Side-chain changes in a minibinder against a TatD DNase family protein

The target is a TatD DNase family protein from Rotaria magnacalcarata.

Target sequence: MELHLRTALSNKHIIGLGEIGIDLRSPGHPSLRLQQEVFLNQLQLAKELNLPVMIISRNSFTETIDALLQVLNFEYYIIWRNFEYGTVELDLLNSKFSNIYFGCSPYHITNRELQQVIQQVDIKRIIPESAAPHLQIPEGPNIWESHPLFVGRVYQLIAELFDIPLREASNQLLKNFETLYNLS

Starting binder sequence: HADISFLGDLIRLENDDFTFIGTAVPDEENDEIYAEGVLHYDDKLYAAIVRIFREDGEPIADIYAREL

This is the structural model for those sequences.
Amino acid sequence: MELHLRTALSNKHIIGLGEIGIDLRSPGHPSLRLQQEVFLNQLQLAKELNLPVMIISRNSFTETIDALLQVLNFEYYIIWRNFEYGTVELDLLNSKFSNIYFGCSPYHITNRELQQVIQQVDIKRIIPESAAPHLQIPEGPNIWESHPLFVGRVYQLIAELFDIPLREASNQLLKNFETLYNLS
Amino acid sequence: HADISFLGDLIRLENDDFTFIGTAVPDEENDEIYAEGVLHYDDKLYAAIVRIFREDGEPIADIYAREL
Repeated sequence: MELHLRTALSNKHIIGLGEIGIDLRSPGHPSLRLQQEVFLNQLQLAKELNLPVMIISRNSFTETIDALLQVLNFEYYIIWRNFEYGTVELDLLNSKFSNIYFGCSPYHITNRELQQVIQQVDIKRIIPESAAPHLQIPEGPNIWESHPLFVGRVYQLIAELFDIPLREASNQLLKNFETLYNLS
Repeated sequence: HADISFLGDLIRLENDDFTFIGTAVPDEENDEIYAEGVLHYDDKLYAAIVRIFREDGEPIADIYAREL
């Protein structure tokens, strides 16, 4: 079934800081020391504004978690996007932060190792995402040719990984979002 | 009318009738925003594409959805 809704928009709210973090994978990035300095400053700003933080971390788990622990308390709201590390790192994060959320993205659809890690996350702490670098602007009158299959498939994957009906998974994922959006 | 909220590039469009949550990409050349995500509407779940643009200075969202 297809439908179309049109609505005027009111009130713009900015409810989080991100993406921030440390990336040691790509060449041409600033030095680790500079990235750490910027990241710590951004974490302190988020804390002053009482905003949840969105984390991206590449080849830098120890440096990333050290900065988080230096500034943020146990109950701080954190969204870790495109989590690329393993269950050891996941377990450590969960032991240090009670309100940390992990993104499940289209990268999980074809990657069994990432699926196995995300299956260890409490479903109440999963955030579905699309792959922003691969998101394409819809073109032409037949926009369904560019249908956003990725995020819908991510929802289906989550339902399969946790062995629950799609409706039950979607309701829980909506609650996860509502918790984050209602913090302010 | 619907409220729009941003958490980085994650957006929420919401009113009493529906909730859309998705990822947005700006089209700065045309002063528009496109997003893909999931729409919760009429107790059903949809895959959705959103176009946000201005009409007579007013921000408008078009939501195109297909039931999952």

Every judgment of binding here comes from a prediction of the interface, so structures and outcomes alike are computed, not measured.

The first mutant changes binder Asp9 to Asn, Arg12 to Gln and Arg66 to Ala. Asp9 forms a salt bridge with target Arg81, Arg12 rests on target Tyr181, and Arg66 lies against target Glu2 and Trp144. The set is predicted to be tolerated, with no clear gain, so the starting design remains the current lead. Asn9 loses the salt bridge, but Gln12 and Ala66 still meet the target's two aromatic residues, which may limit the cost.

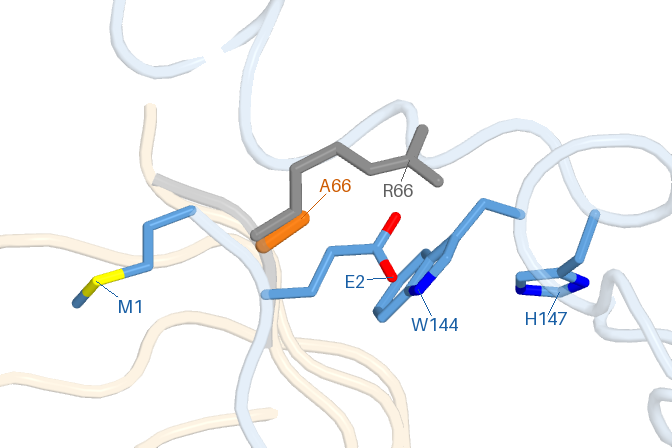
Arg66 to Ala near target Glu2 and Trp144, with the old side chain gray, the new one orange and target residues blue. These views use one predicted model apiece and draw its polar contacts as dashes; a bond that most other predictions lack is treated as absent in the text.

Next come His40 to Lys, Glu58 to Val and Ala65 to Glu. His40 touches target Ser170 and Leu174, Glu58 touches target Ala8, and Ala65 packs against target Leu3 while pairing with its backbone. This mutant ranks lower. Lys40 keeps only Leu174, Val58 grazes Ala8, and binder Asp43 loses its salt bridge to target Arg167. Glu65 adds a backbone bond to target Glu2, but its charge may sit poorly beside nonpolar Leu3.

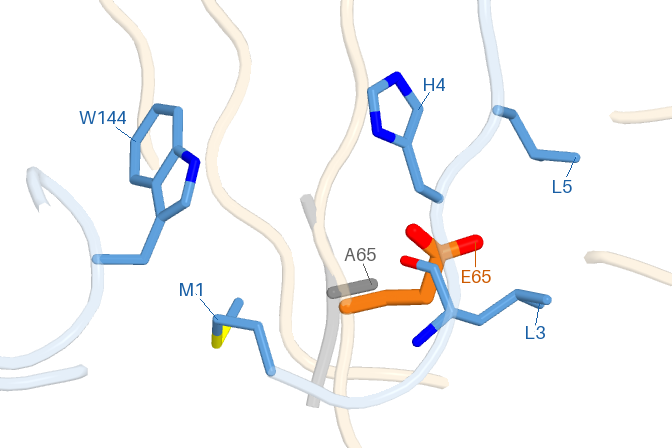
Ala65 to Glu beside target Leu3, His4 and Leu5.

The third mutant combines Leu7 to Glu, Glu55 to Tyr and Asp62 to Asn. Leu7 sits among target Ile15, Gly16, Met54, Ile79, Leu180 and Tyr181. Glu55 skims target Arg6, while Asp62 forms a salt bridge with that arginine and a hydrogen bond with target His4. The predicted effect is negative. Glu7 retains only Met54 and Tyr181, Tyr55 stays marginal, and Asn62 loses both polar links. Charge in a hydrophobic pocket and the missing salt bridge are both plausible causes.

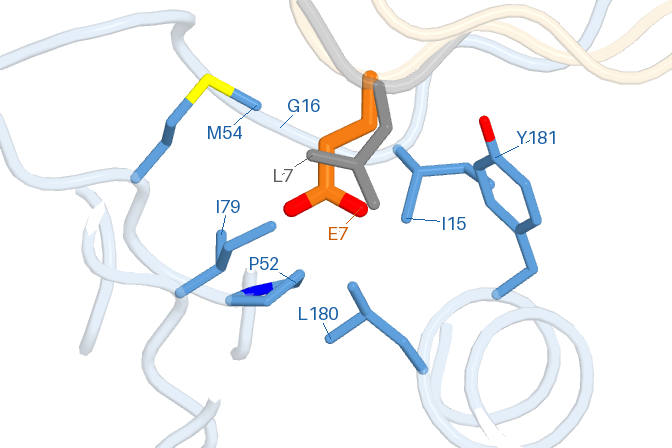
Leu7 to Glu among target Ile15, Met54, Ile79 and Tyr181.

Tyr64 to Ala and Arg66 to Leu alter the binder's sixth strand, where Tyr64 covers target His4 and Ile143, and Arg66 meets target Glu2 and Trp144. The pair is expected to hurt. Leu66 keeps both partners, but Ala64 touches only Trp144, and binder Asp62 loses its bond to His4. Removing the ring is the likelier cause, since a change at position 66 is tolerated in the first mutant.

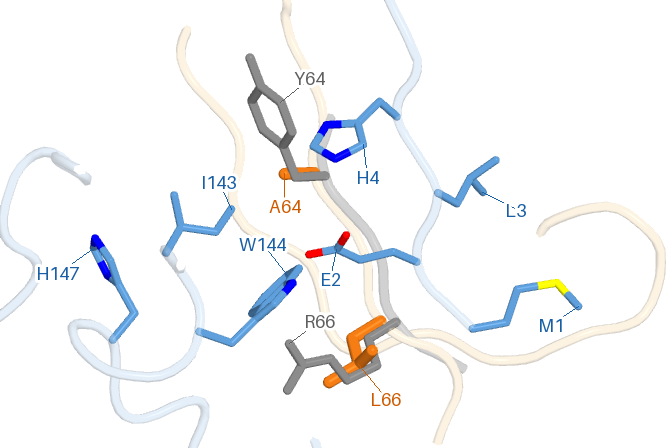
Tyr64 to Ala and Arg66 to Leu near target Glu2, His4, Ile143 and Trp144.

Another mutant carries Ser5 to Gln, Tyr41 to Met and Ala65 to Met. On the target, Ser5 touches Tyr181, Tyr41 covers Leu3 and Leu5, and Ala65 adjoins Leu3. It ranks below the current lead. Gln5 adds target His13 and Met65 adds Leu5, but Met41 hardly reaches the target, and binder Glu67 loses its backbone bond to target Met1. Those losses may outweigh the additions.

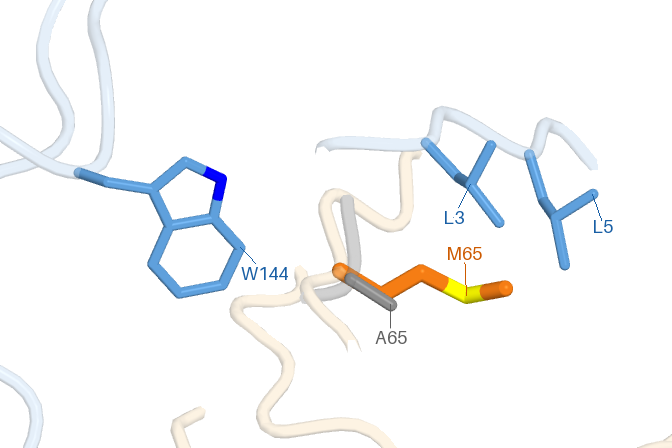
Ala65 to Met beside target Leu3, Leu5 and Trp144.

Now consider Leu10 to Phe, Leu45 to Ile and Pro59 to Tyr. Leu10 touches target Met54 and makes a backbone hydrogen bond to target Tyr181. Leu45 meets target Leu166 and Ser170, and Pro59 pairs with target Leu9. The combination is predicted to be advantageous and becomes the current lead. Phe10 keeps the old contacts and adds target Arg81, Ile127, Glu129 and Phe177. Ile45 trades Leu166 for target Arg167, and Tyr59 stays on Leu9. The Phe10 ring plausibly fills spare room, though its contribution is not isolated.

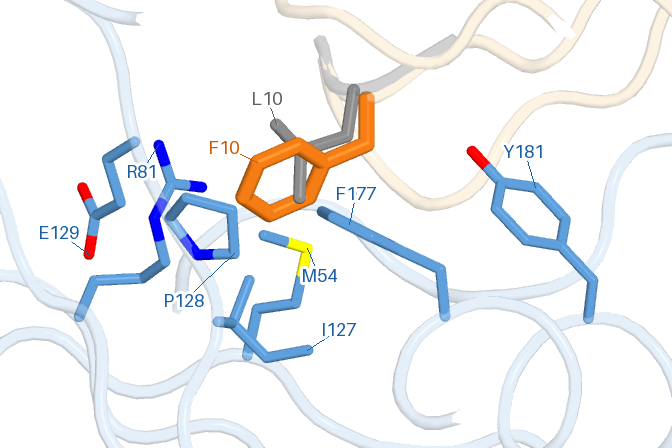
Leu10 to Phe among target Met54, Arg81, Ile127 and Phe177.

On this background, Asp9 to His accompanies Glu32 to Lys. Asp9 pairs with target Arg81 from a loop, while Glu32 has no lasting target contact. The mutant ranks lower. His9 hydrogen bonds to Arg81 and touches target Glu19, but the salt bridge goes, as does binder Phe10's contact with Arg81. A looser hold on that arginine may be responsible.

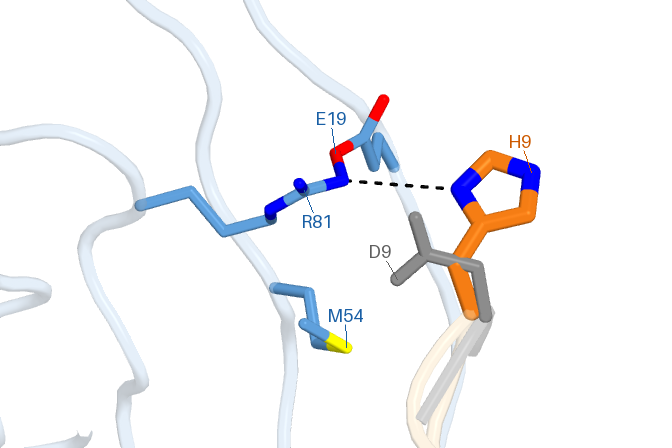
Asp9 to His near target Glu19, Met54 and Arg81.

Asp9 to Asn returns, now with Arg51 to Lys. Asp9 bridges to target Arg81, and Arg51 leans on target Ile137. These changes are predicted to be damaging. Asn9 makes a hydrogen bond in place of the salt bridge, and Lys51 finds no stable partner. Because Asn9 is tolerated in the first mutant, the cost may come from position 51 or from the different background.

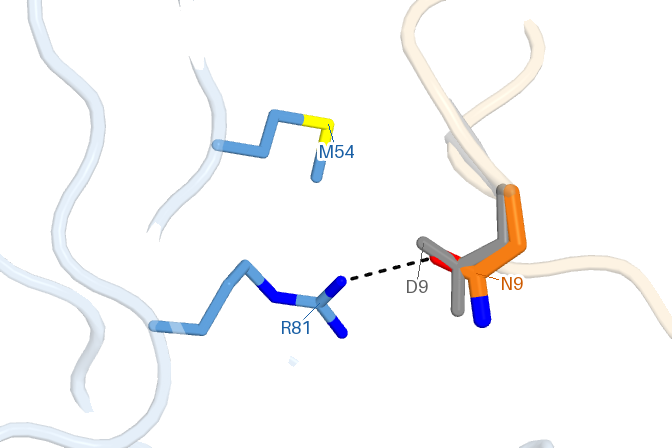
Asp9 to Asn beside target Met54 and Arg81.

The ninth mutant has Asp3 to Glu, Glu14 to Leu and Ala35 to Glu. Asp3 hydrogen bonds to target Ser10 and Asn11, Glu14 lies near the like charge of target Glu178, and Ala35 brushes target Leu135. Together they are expected to hurt. Glu3 loses the hydrogen bonds, Leu14 has no consistent partner, and Glu35 only grazes target Ala132. The longer acid at position 3 may fit poorly, outweighing any relief of repulsion.

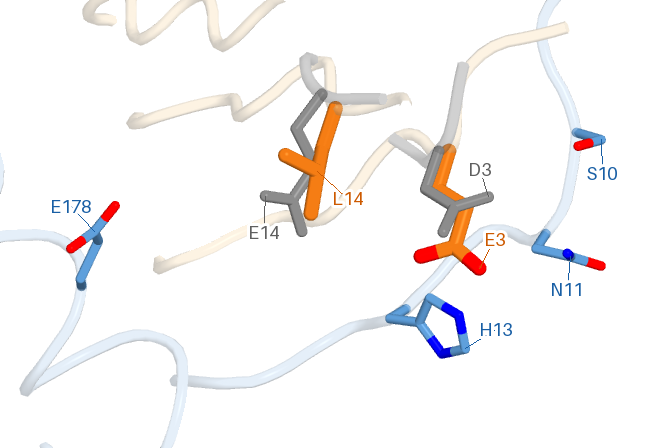
Asp3 to Glu and Glu14 to Leu with target Ser10, Asn11 and Glu178.

Ala35 to Trp, Ile45 to Ala and Ala65 to Arg follow. Ala35 lies just within reach of target Leu135, Ile45 touches target Arg167 and Ser170, and Ala65 pairs with target Leu3. This mutant ranks far lower. Trp35 and Ala45 make little or no contact, and Arg65 bonds to target His4 while losing the backbone pairing with Leu3. Glu, Met and Arg at position 65 all appear in lower-ranked mutants, suggesting that a small residue suits it, although none is tested alone.

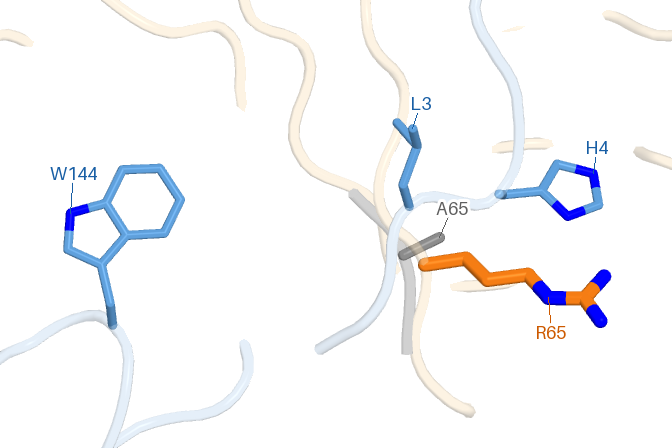
Ala65 to Arg near target Leu3, His4 and Trp144.

Take next Phe6 to Trp and Glu14 to Gln. Phe6 lies on target Lys12 and pairs with the backbone of target His13 and Ile15, while Glu14 faces target Glu178. The predicted effect is roughly neutral, and neither change is kept. Trp6 preserves the same contacts, probably because the bonds belong to the backbone. Gln14 removes the like-charge pairing, which appears to matter little.

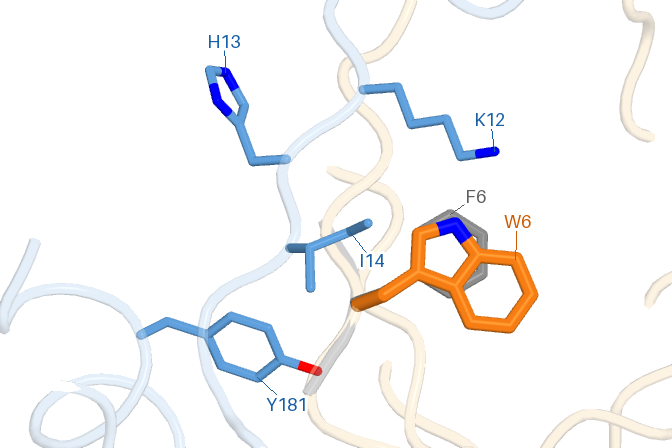
Phe6 to Trp beside target Lys12 and His13.

Glu36 to Ile is paired with Asp62 to Glu. In the current lead, Glu36 touches target Leu135, Leu149, Phe150 and Val151 and hydrogen bonds to the backbone of the latter two. Asp62 engages target His4 and Arg6. The pair is predicted to be strongly damaging. Ile36 keeps Leu135 and Val151, but its side chain cannot hydrogen bond. Glu62 keeps the Arg6 salt bridge but loses His4. Both sites may depend on precisely placed polar groups.

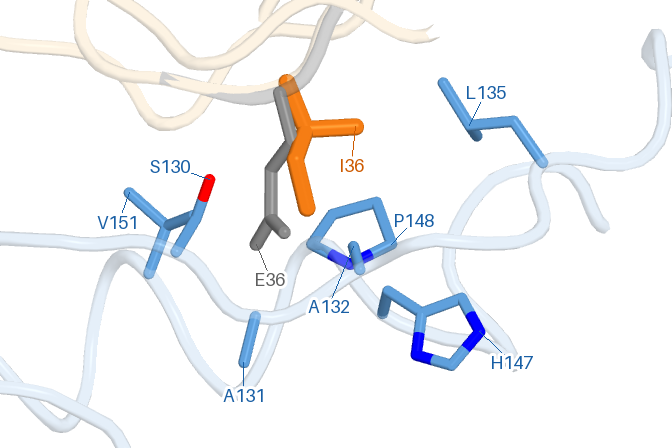
Glu36 to Ile near target Ser130, Leu135 and Val151.

The next changes are Leu7 to Lys, Glu36 to Leu and Glu55 to Leu. Leu7 occupies the target's hydrophobic pocket, Glu36 bonds to the target backbone, and Glu55 now forms a salt bridge with target Arg6. The predicted effect is strongly negative. The binder cannot be placed reliably, so its new contacts are unknown. A buried charge at position 7 and lost hydrogen bonding at 36 would fit the earlier mutants.

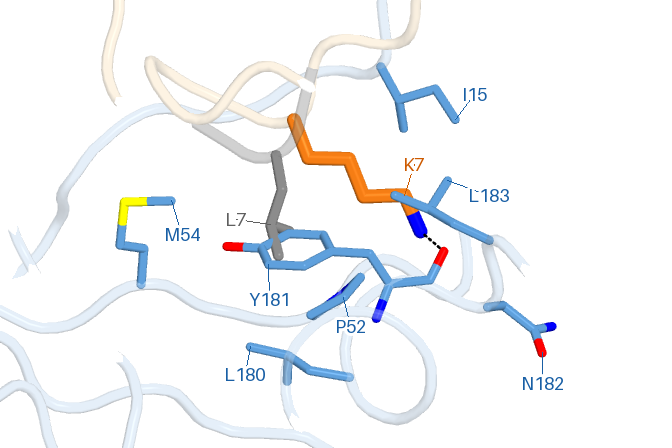
Leu7 to Lys with target Ile15, Met54, Leu180 and Tyr181.

Tyr46 to Phe and Leu68 to Lys replace residues resting on target Leu3 and Gly152, respectively. The mutant ranks lower. Phe46 keeps Leu3 and adds target Met1, whereas Lys68 only skims target Gln156 and Leu166. Lost nonpolar packing at the binder's end is a possible reason.

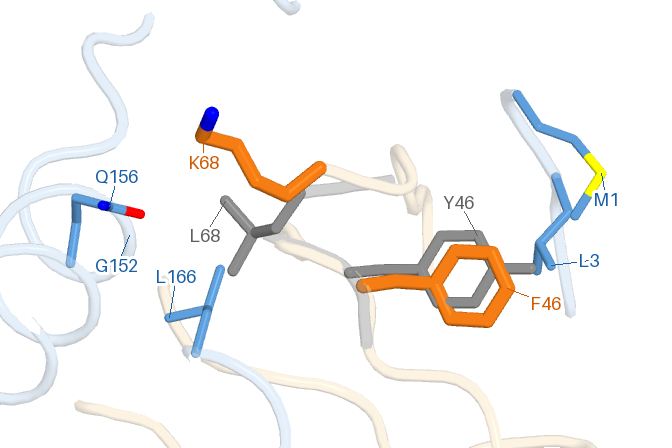
Tyr46 to Phe and Leu68 to Lys near target Met1, Leu3, Gly152 and Leu166.

Ala47 to Asp and Ile49 to Leu both fall on the binder's fifth strand. Ala47 touches target Leu149, and Ile49 meets target Pro138, Trp144, His147 and Leu149. The changes are expected to help, and both enter the current lead. Asp47 lies against target Phe150 and hydrogen bonds to the backbone of target Gly152, while Leu49 contacts target Ile143, Trp144 and Phe150. The new bond and rearranged packing may together suit this surface, even though binder Glu36 loses its bond to Phe150.

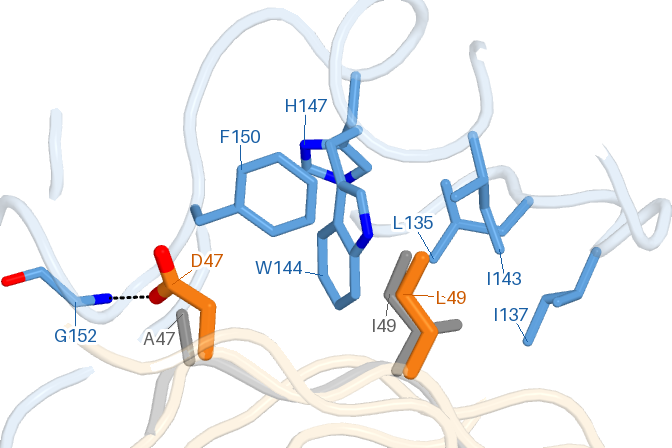
Ala47 to Asp and Ile49 to Leu among target Ile143, Trp144, Phe150 and Gly152.

Ile4 to Val, Arg12 to Tyr and His40 to Phe are then applied. Ile4 touches target Leu9 and Lys12 and pairs with the backbone of target Ser10 and His13. Arg12 contacts target Tyr181, and His40 meets target Ser170 and Leu174. This mutant ranks higher and becomes the current lead. Val4 keeps the backbone pairing, Tyr12 packs against Tyr181 and hydrogen bonds to target Glu178, and Phe40 retains both partners. The new bond and a less polar ring beside Leu174 could each contribute.

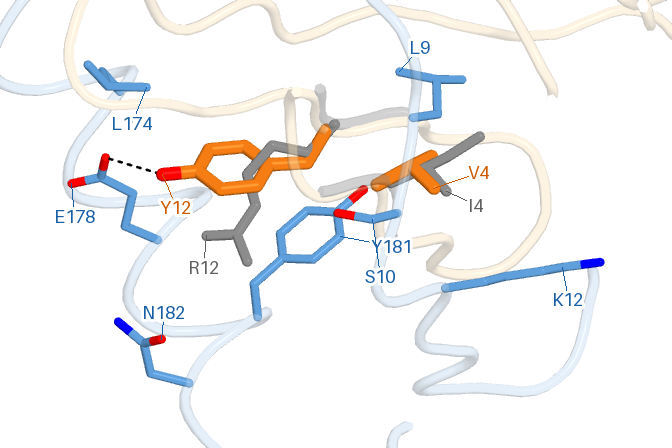
Ile4 to Val and Arg12 to Tyr near target Ser10, Lys12, Glu178 and Tyr181.

That mutant is the best overall, ranking far above the start with a confidently predicted interface. It carries Ile4 to Val, Leu10 to Phe, Arg12 to Tyr, His40 to Phe, Leu45 to Ile, Ala47 to Asp, Ile49 to Leu and Pro59 to Tyr.

Final binder sequence: HADVSFLGDFIYLENDDFTFIGTAVPDEENDEIYAEGVLFYDDKIYDALVRIFREDGEYIADIYAREL

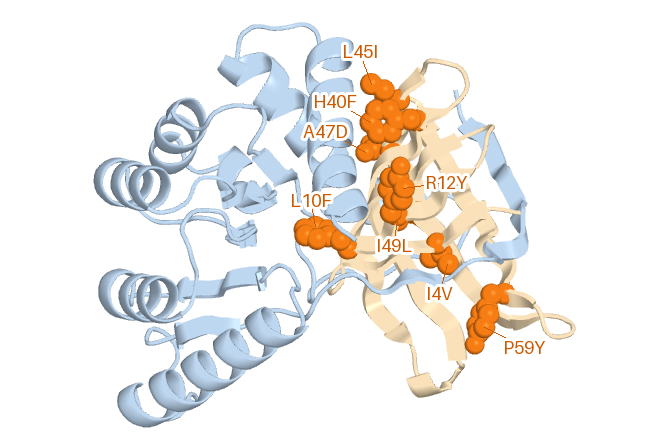
The final complex, with the target pale blue, the binder pale orange and side chains that differ from the start as orange spheres.

The predictions favor a binder whose first and sixth strands pair with the target backbone between Met1 and Ile15. Along this stretch they favor short acids at binder positions 3 and 62, aromatic rings at 41 and 64, and a small residue at 65. Around target Met54, Phe177 and Tyr181, they favor nonpolar Leu7 and Phe10 on the binder, flanked by Asp9 and Tyr12. Near target residues 150 to 152, binder Glu36 and Asp47 supply hydrogen bonds, while Leu49 and Leu68 provide nonpolar packing, as Phe40 does on target Leu174.

Since the changes come in groups, each preference is an inference. The predictions argue most consistently against charge at binder position 7, nonpolar replacements for Glu36, long side chains at 65, and even conservative substitutes for Asp62.